Biochemist: The target is a YdhG-like domain-containing protein from Chloroflexota: MTAIDDYLTTVEPSKRKELDRIRALAKQTVPDAEEAIVYGMPTLKYRNKPLLGFAARKNHIGIYPYSGQVIETLQDQLQDYSSSKGAIRIPLDRPISEEMLQQIIHLRLLQITHS

The starting nanobody, numbered sequentially along its chain, is: QVQLQESGGGLVQAGGSLRLSCAASGGTLTSYLMAWFRQAPGKAREFAAGILGIAAVTDYEDSVKGRFTISRDNAKNTMYLQMNSLKPEDTAVYYCAALDLRSPPISYRPESMDYWGKGTQVTVSS

The two are predicted to dock like this:
């Protein structure tokens, strides 16, 4: 039982199902990612840096790449979603595709391993 | 097993243009970080341009920005490098490379690349 498991027990079923999907895809993409809660939000970490946050919000799922640059770089591809400098709002009726989630993760990984 | 084959190299006058192609087999390019590297005589192999993932996010080494354009045709499983305003300093063997995105870490360092082409010579005369 992880801290993310505990968080998910508090989430209503339709949002929980989507968060479970996002969690599974992200761990498949980055098997070495460590699960954590950062500022109350489920977060995967890589090399002790935040990789991807994902949380239930009132009317959507929030995706948090911990990088405004990742969101800015993908702004054309994310134009069908509401976004801000740190967050992408995913409506439950338009879930994020596996490919787009992987693209977000890969850009963040490149930042974390950049040198 | 991914196989990469470069083509399109040759001799060109300074100020001219060339388009390099990298045909791939054994893998789908959107599953890879793809890059062009170049190696001038007596120098280390260096990153020139890269293209990443389904969204085709591009990156360029500073000395080629604005002159080189990397692109990809997913239907043909082929990556391209359009090289404009060529300079004698661009003379090098150009290599296509791929990094499997299913295995972190992800970087444009040559040491991180999983697959390499054999290279194609580009010679820019004064």
């Amino acid at each position: 039982m992880t801290a993310i498991d505990d968080y998910l027990t508090t989430v209503e079923p339709s949002k929980r199902k989507e968060l479970d999907r996002i969690r599974a895809l992200a761990k498949q993409t980055v098997p070495d990612a460590e699960e954590a809660i950062v500022y109350g939000m489920p977060t995967l970490k890589y090399r002790n840096k935040p990789l991807l946050g994902f949380a239930a919000r009132k009317n959507h799922i929030g995706i948090y790449p911990y990088s405004g640059q990742v969101i800015e770089t993908l702004q054309d591809q994310l134009q069908d979603y509401s976004s801000s400098k740190g967050a992408i709002r995913i409506p439950l009726d338009r879930p994020i595709s596996e490919e787009m989630l992987q693209q977000i993760i890969h850009l963040r990984l490149l930042q974390i391993t950049h040198s | 097993q991914v196989q990469l084959q470069e083509s399109g190299g040759g001799l060109v006058q300074a100020g001219g243009s060339l388009r390099l192609s990298c045909a791939a087999s054994g893998g789908t390019l959107t599953s890879y970080l793809m890059a062009w590297f170049r190696q001038a005589p007596g120098k280390a192999r260096e990153f020139a341009a890269g293209i990443l993932g389904i969204a085709a996010v591009t990156d360029y080494e500073d000395s080629v920005k604005g002159r080189f354009t990397i692109s990809r045709d997913n239907a043909k499983n082929t990556m391209y490098l359009q090289m404009n305003s060529l300079k004698p300093e661009d003379t090098a063997v150009y290599y296509c490379a791929a990094l499997d995105l299913r295995s972190p870490p992800i970087s444009y360092r040559p040491e991180s690349m999983d697959y390499w082409g054999k290279g194609t010579q580009v010679t820019v005369s004064s």

Structural biologist: All structures and binding effects here are computed, not measured in a laboratory.

Biochemist: Take the nanobody's leucine 52 to tyrosine. This CDR2 leucine rests against target His106 and Leu107. Is the variant predicted to bind worse?

Structural biologist: Yes, far worse, with no reliable placement on the target. The larger ring probably doesn't fit against this helix.

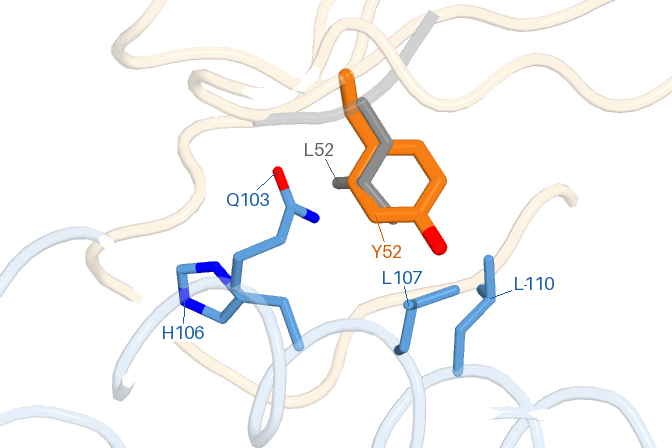
Leucine 52 to tyrosine near target Gln103, His106, Leu107 and Leu110, with the old side chain gray, the new orange and target residues blue. Each close-up shows one of several predicted models, with close polar atoms joined by dashes; the text goes by what most predictions agree on, which may be fewer bonds.

Biochemist: Suppose we mutate isoleucine 54 to alanine and valine 57 to isoleucine. Ile54 touches target Glu99 and hydrogen-bonds through backbone to Gln103; Val57 meets Thr73 and Leu107. Would predicted binding be poorer?

Structural biologist: Yes, poorer, and the pose is uncertain. Lost packing at 54 or crowding at 57 could be responsible.

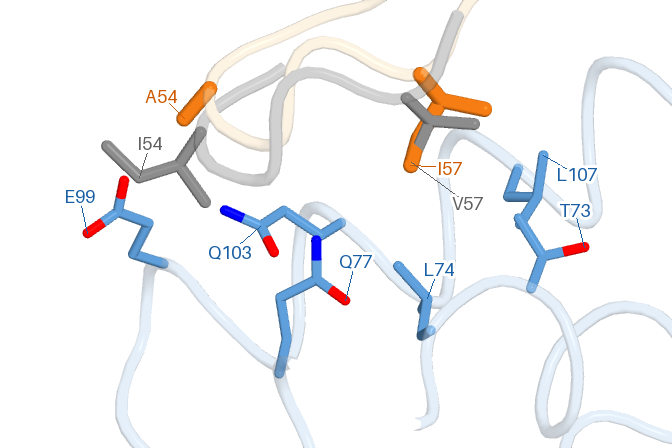
Isoleucine 54 to alanine and valine 57 to isoleucine near target Thr73, Glu99, Gln103 and Leu107.

Biochemist: In CDR3, Leu101 contacts target His106 and makes a backbone hydrogen bond to it. Is leucine 101 to glutamine expected to bind worse?

Structural biologist: Yes, worse, with no dependable pose. Glutamine could keep a backbone bond, so the likelier loss is nonpolar contact with the histidine ring.

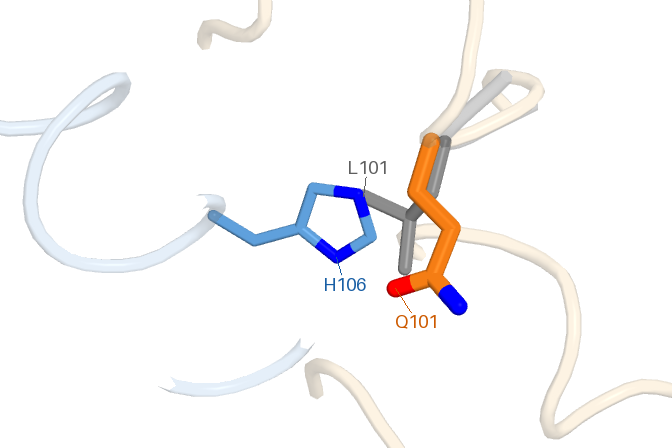
Leucine 101 to glutamine beside target His106.

Biochemist: The nanobody's Ile106 nestles against target His106, Leu109 and Leu110, with a backbone hydrogen bond to Thr113. Does isoleucine 106 to asparagine improve predicted binding?

Structural biologist: No, it makes it much worse, and the model cannot settle on a complex. A polar amide presumably suits those leucines poorly.

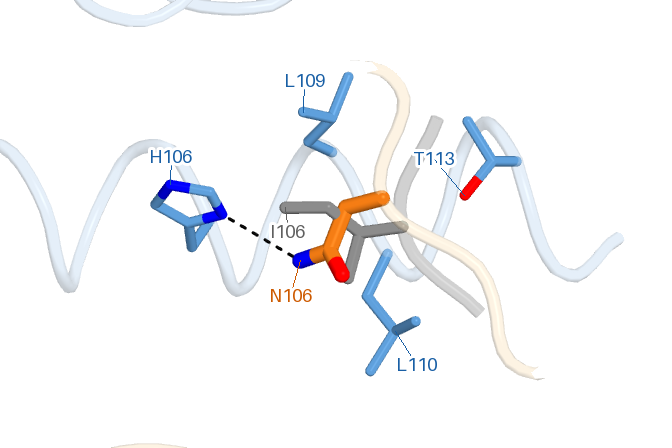
Isoleucine 106 to asparagine among target His106, Leu109, Leu110 and Thr113.

Biochemist: Pair arginine 102 to serine with isoleucine 106 to threonine. Arg102 only grazes target Thr29, while Ile106 sits on that leucine patch. Does predicted binding match, exceed or fall short of the parent's?

Structural biologist: It falls far short, without a trustworthy pose. I suspect the smaller, more polar threonine, given the asparagine result, but the mutations aren't separated.

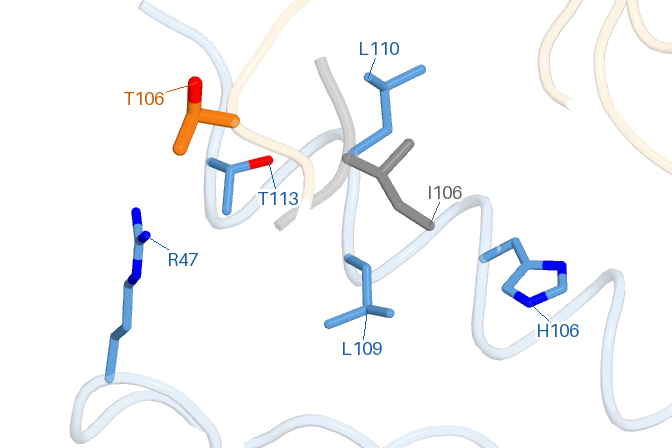
Isoleucine 106 to threonine, overlaid on the parent's pose, near target His106, Leu109, Leu110 and Thr113.

Biochemist: Pro105 in CDR3 leans on target Thr113. Is the proline 105 to aspartate variant a worse binder in the model?

Structural biologist: No, a better one, and it becomes the parent. Asp105 hydrogen-bonds to target Tyr46 and forms a salt bridge with Arg47. These complementary partners probably outweigh the loss of Ile54's contact with target Glu99.

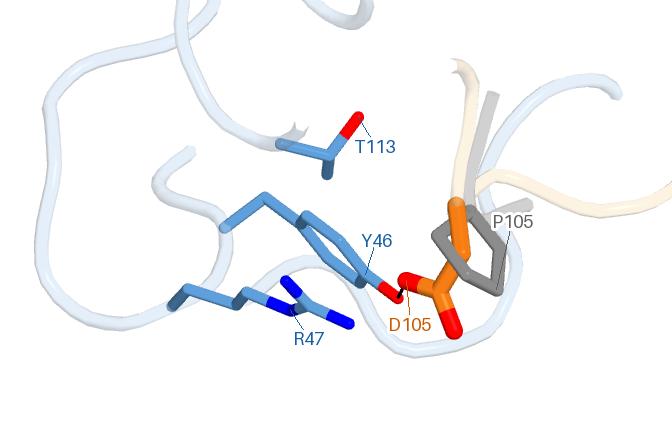
Proline 105 to aspartate near target Tyr46, Arg47 and Thr113.

Biochemist: Suppose we combine leucine 52 to glycine with arginine 109 to tyrosine. Leu52 now touches target Leu107; Arg109 hydrogen-bonds to the backbone of target Thr113 and His114, near the like-charged Arg47. Would we expect a poorer binder?

Structural biologist: Yes, much poorer, with no convincing pose. Glycine removes a nonpolar side chain, and tyrosine may not reproduce arginine's bonds. Either could matter.

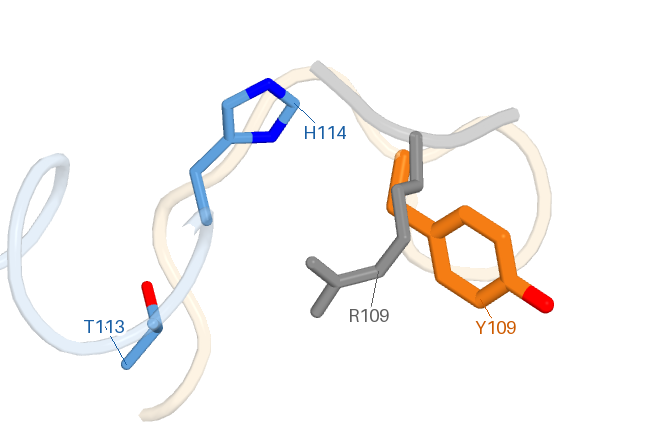
Arginine 109 to tyrosine, overlaid on the parent's pose, beside target Thr113 and His114.

Biochemist: Asp105 pairs with target Tyr46 and Arg47. With aspartate 105 to lysine, is modelled binding going to be worse?

Structural biologist: Yes, far worse, and the placement becomes unreliable. Lysine likely replaces attraction to Arg47 with repulsion.

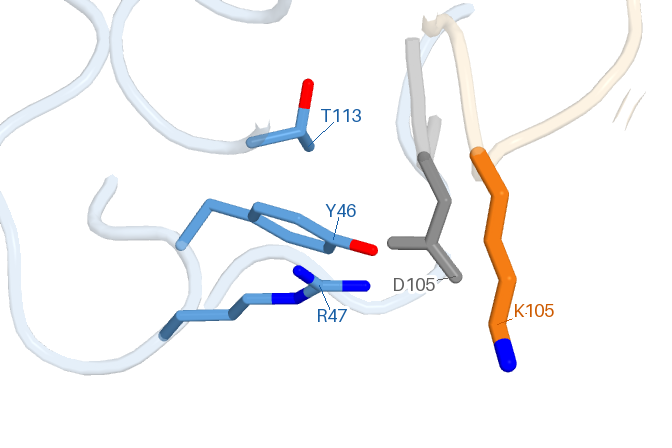
Aspartate 105 to lysine near target Tyr46, Arg47 and Thr113.

Biochemist: Ile106 still lies against target His106, Leu109 and Leu110. Does isoleucine 106 to tyrosine improve computed binding?

Structural biologist: No, it is far worse, and no clear pose emerges. Tyrosine may be too bulky. Together with asparagine, it suggests this spot needs a moderately sized aliphatic side chain.

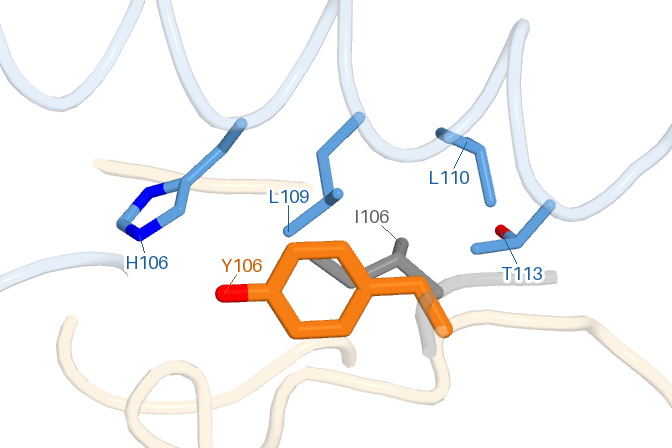
Isoleucine 106 to tyrosine among target His106, Leu109, Leu110 and Thr113.

Biochemist: Arg109 bonds to the target backbone at Thr113 and His114. Does arginine 109 to lysine retain, exceed or fall short of the parent's predicted binding?

Structural biologist: It roughly retains it, and the parent stays. Lysine only brushes those residues, so arginine's hydrogen bonds seem dispensable, at least with another long, positive side chain there.

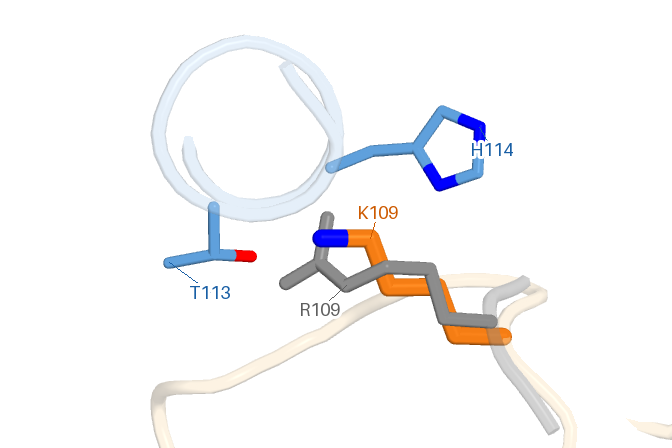
Arginine 109 to lysine beside target Thr113 and His114.

Biochemist: Consider tyrosine 108 to phenylalanine with arginine 109 to proline. Tyr108 lies against target Leu110, and Arg109 reaches Thr113 and His114. Is this variant predicted to bind worse?

Structural biologist: Yes, much worse, with its position unresolved. Proline may distort CDR3, though the missing tyrosine hydroxyl could also contribute.

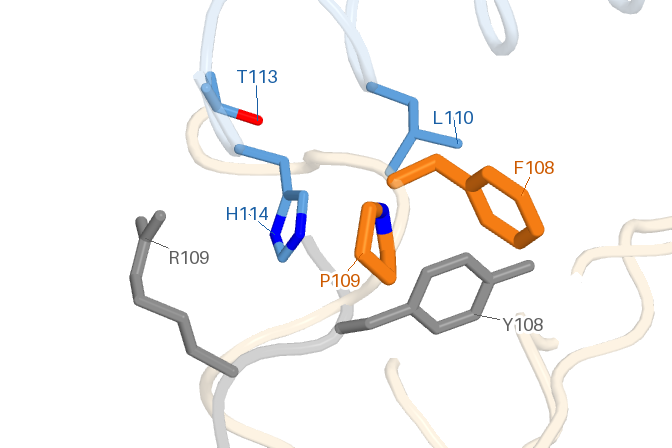
Tyrosine 108 to phenylalanine and arginine 109 to proline, overlaid on the parent's pose, near target Leu110, Thr113 and His114.

Biochemist: Ala55 in CDR2 touches target Gln77 and Gln103, with a backbone hydrogen bond to the latter. Suppose we mutate alanine 55 to leucine. Would predicted binding suffer?

Structural biologist: No, it improves, and this becomes the parent. Leu55 keeps those contacts and reaches target Met100, plausibly filling nonpolar space that alanine leaves open. Leu52 gains a backbone hydrogen bond to target Gln103, Ile54 regains Glu99, and Val57 trades Thr73 for Gln103. Arg109 also no longer sits close to target Arg47.

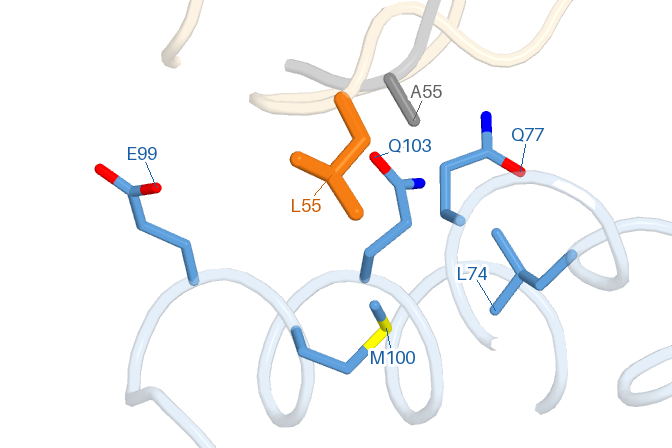
Alanine 55 to leucine near target Gln77, Met100 and Gln103.

Biochemist: Take proline 104 to leucine with isoleucine 106 to leucine. Pro104 contacts target Val30, Tyr46 and Leu109; Ile106 covers target His106, Leu109 and Leu110 and bonds to Thr113. Is this going to bind worse in the model?

Structural biologist: No, better, so both mutations carry forward. The leucines keep the same partners, and Tyr108 gains a backbone hydrogen bond to target His114. A snugger nonpolar fit or a more adaptable loop might explain it, but neither mutation can be credited alone.

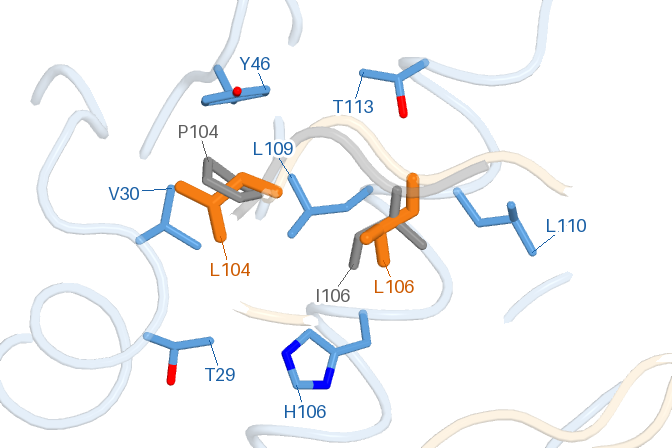
Proline 104 to leucine and isoleucine 106 to leucine near target Val30, Tyr46, His106, Leu109, Leu110 and Thr113.

Biochemist: Val57 now sits against target Gln103 and Leu107. Does valine 57 to leucine improve predicted binding?

Structural biologist: No, it makes it far worse, leaving no credible pose. Room is probably limited, which would also fit the earlier variant containing Ile57.

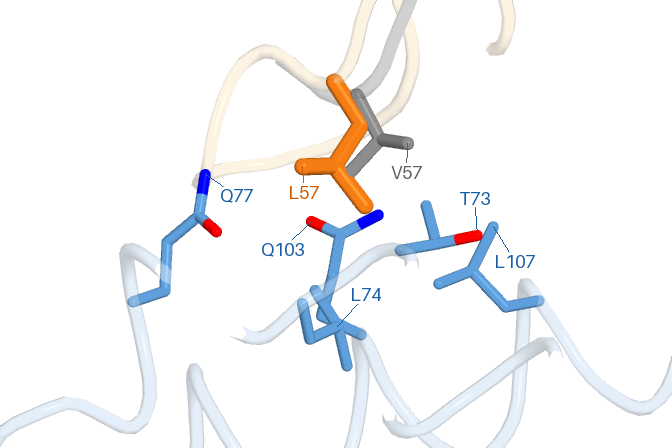
Valine 57 to leucine near target Thr73, Gln103 and Leu107.

Biochemist: Combine leucine 52 to valine with leucine 55 to arginine. Leu52 touches target His106 and Leu107, Leu55 touches Gln77 and Met100, and both make backbone hydrogen bonds to Gln103. Does expected binding hold, rise or fall?

Structural biologist: It falls far below the parent's, and the pose is doubtful. Valine may be too short, or arginine's charge unwelcome beside Met100; this pair cannot tell us which.

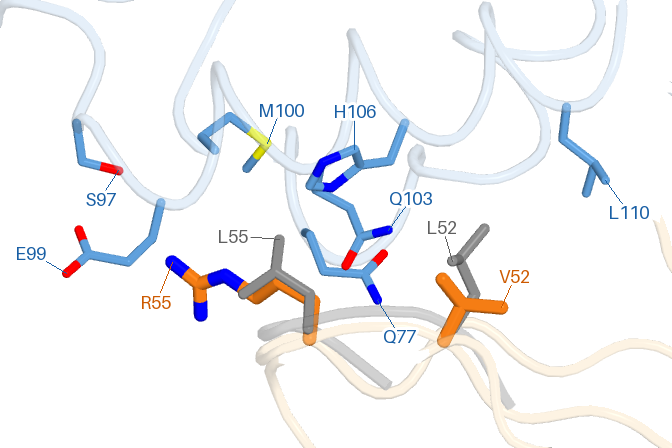
Leucine 52 to valine and leucine 55 to arginine, overlaid on the parent's pose, near target Gln77, Met100, Gln103 and His106.

Biochemist: Which design comes out best overall?

Structural biologist: The one combining alanine 55 to leucine, proline 104 to leucine, proline 105 to aspartate and isoleucine 106 to leucine. It is predicted to bind far better than the start, with a confidently modelled interface.

Its sequence is: QVQLQESGGGLVQAGGSLRLSCAASGGTLTSYLMAWFRQAPGKAREFAAGILGILAVTDYEDSVKGRFTISRDNAKNTMYLQMNSLKPEDTAVYYCAALDLRSLDLSYRPESMDYWGKGTQVTVSS

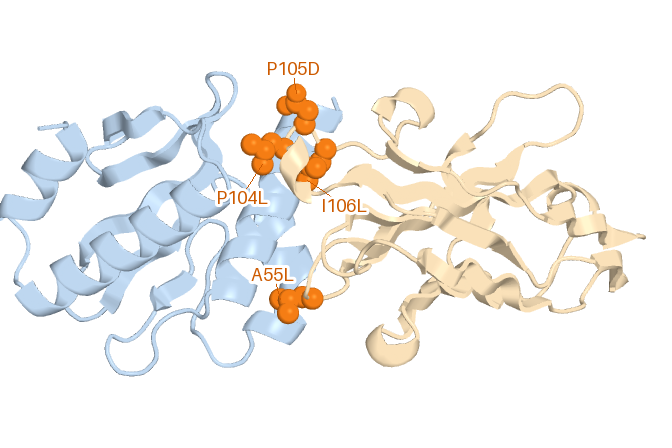
The final complex, with the target pale blue, the nanobody pale orange and side chains that differ from the start as orange spheres.

Biochemist: What does this target want from a binder?

Structural biologist: The predictions favor well-fitted aliphatic side chains along the target helix running from Glu99 to His114. In CDR2, that means Leu52 against target His106 and Leu107, Leu55 reaching Met100, and a compact Val57, with backbone hydrogen bonds to Gln103. In CDR3, they favor Leu101 on target His106 and the Leu104 and Leu106 pair across Val30, Tyr46, Leu109 and Leu110. Beside that patch, binder position 105 does best with aspartate, facing target Tyr46 and Arg47. Tyr108 and Arg109 hold the end of the helix, with lysine serving about equally at 109.

The predictions argue against tyrosine at binder positions 52 and 106, extra bulk at 57, polar amides at 101 and 106, and positive charge at 105. Smaller residues at 52 or 54, arginine at 55, and tyrosine or proline at 109 are suspect too, though they appear only alongside other mutations.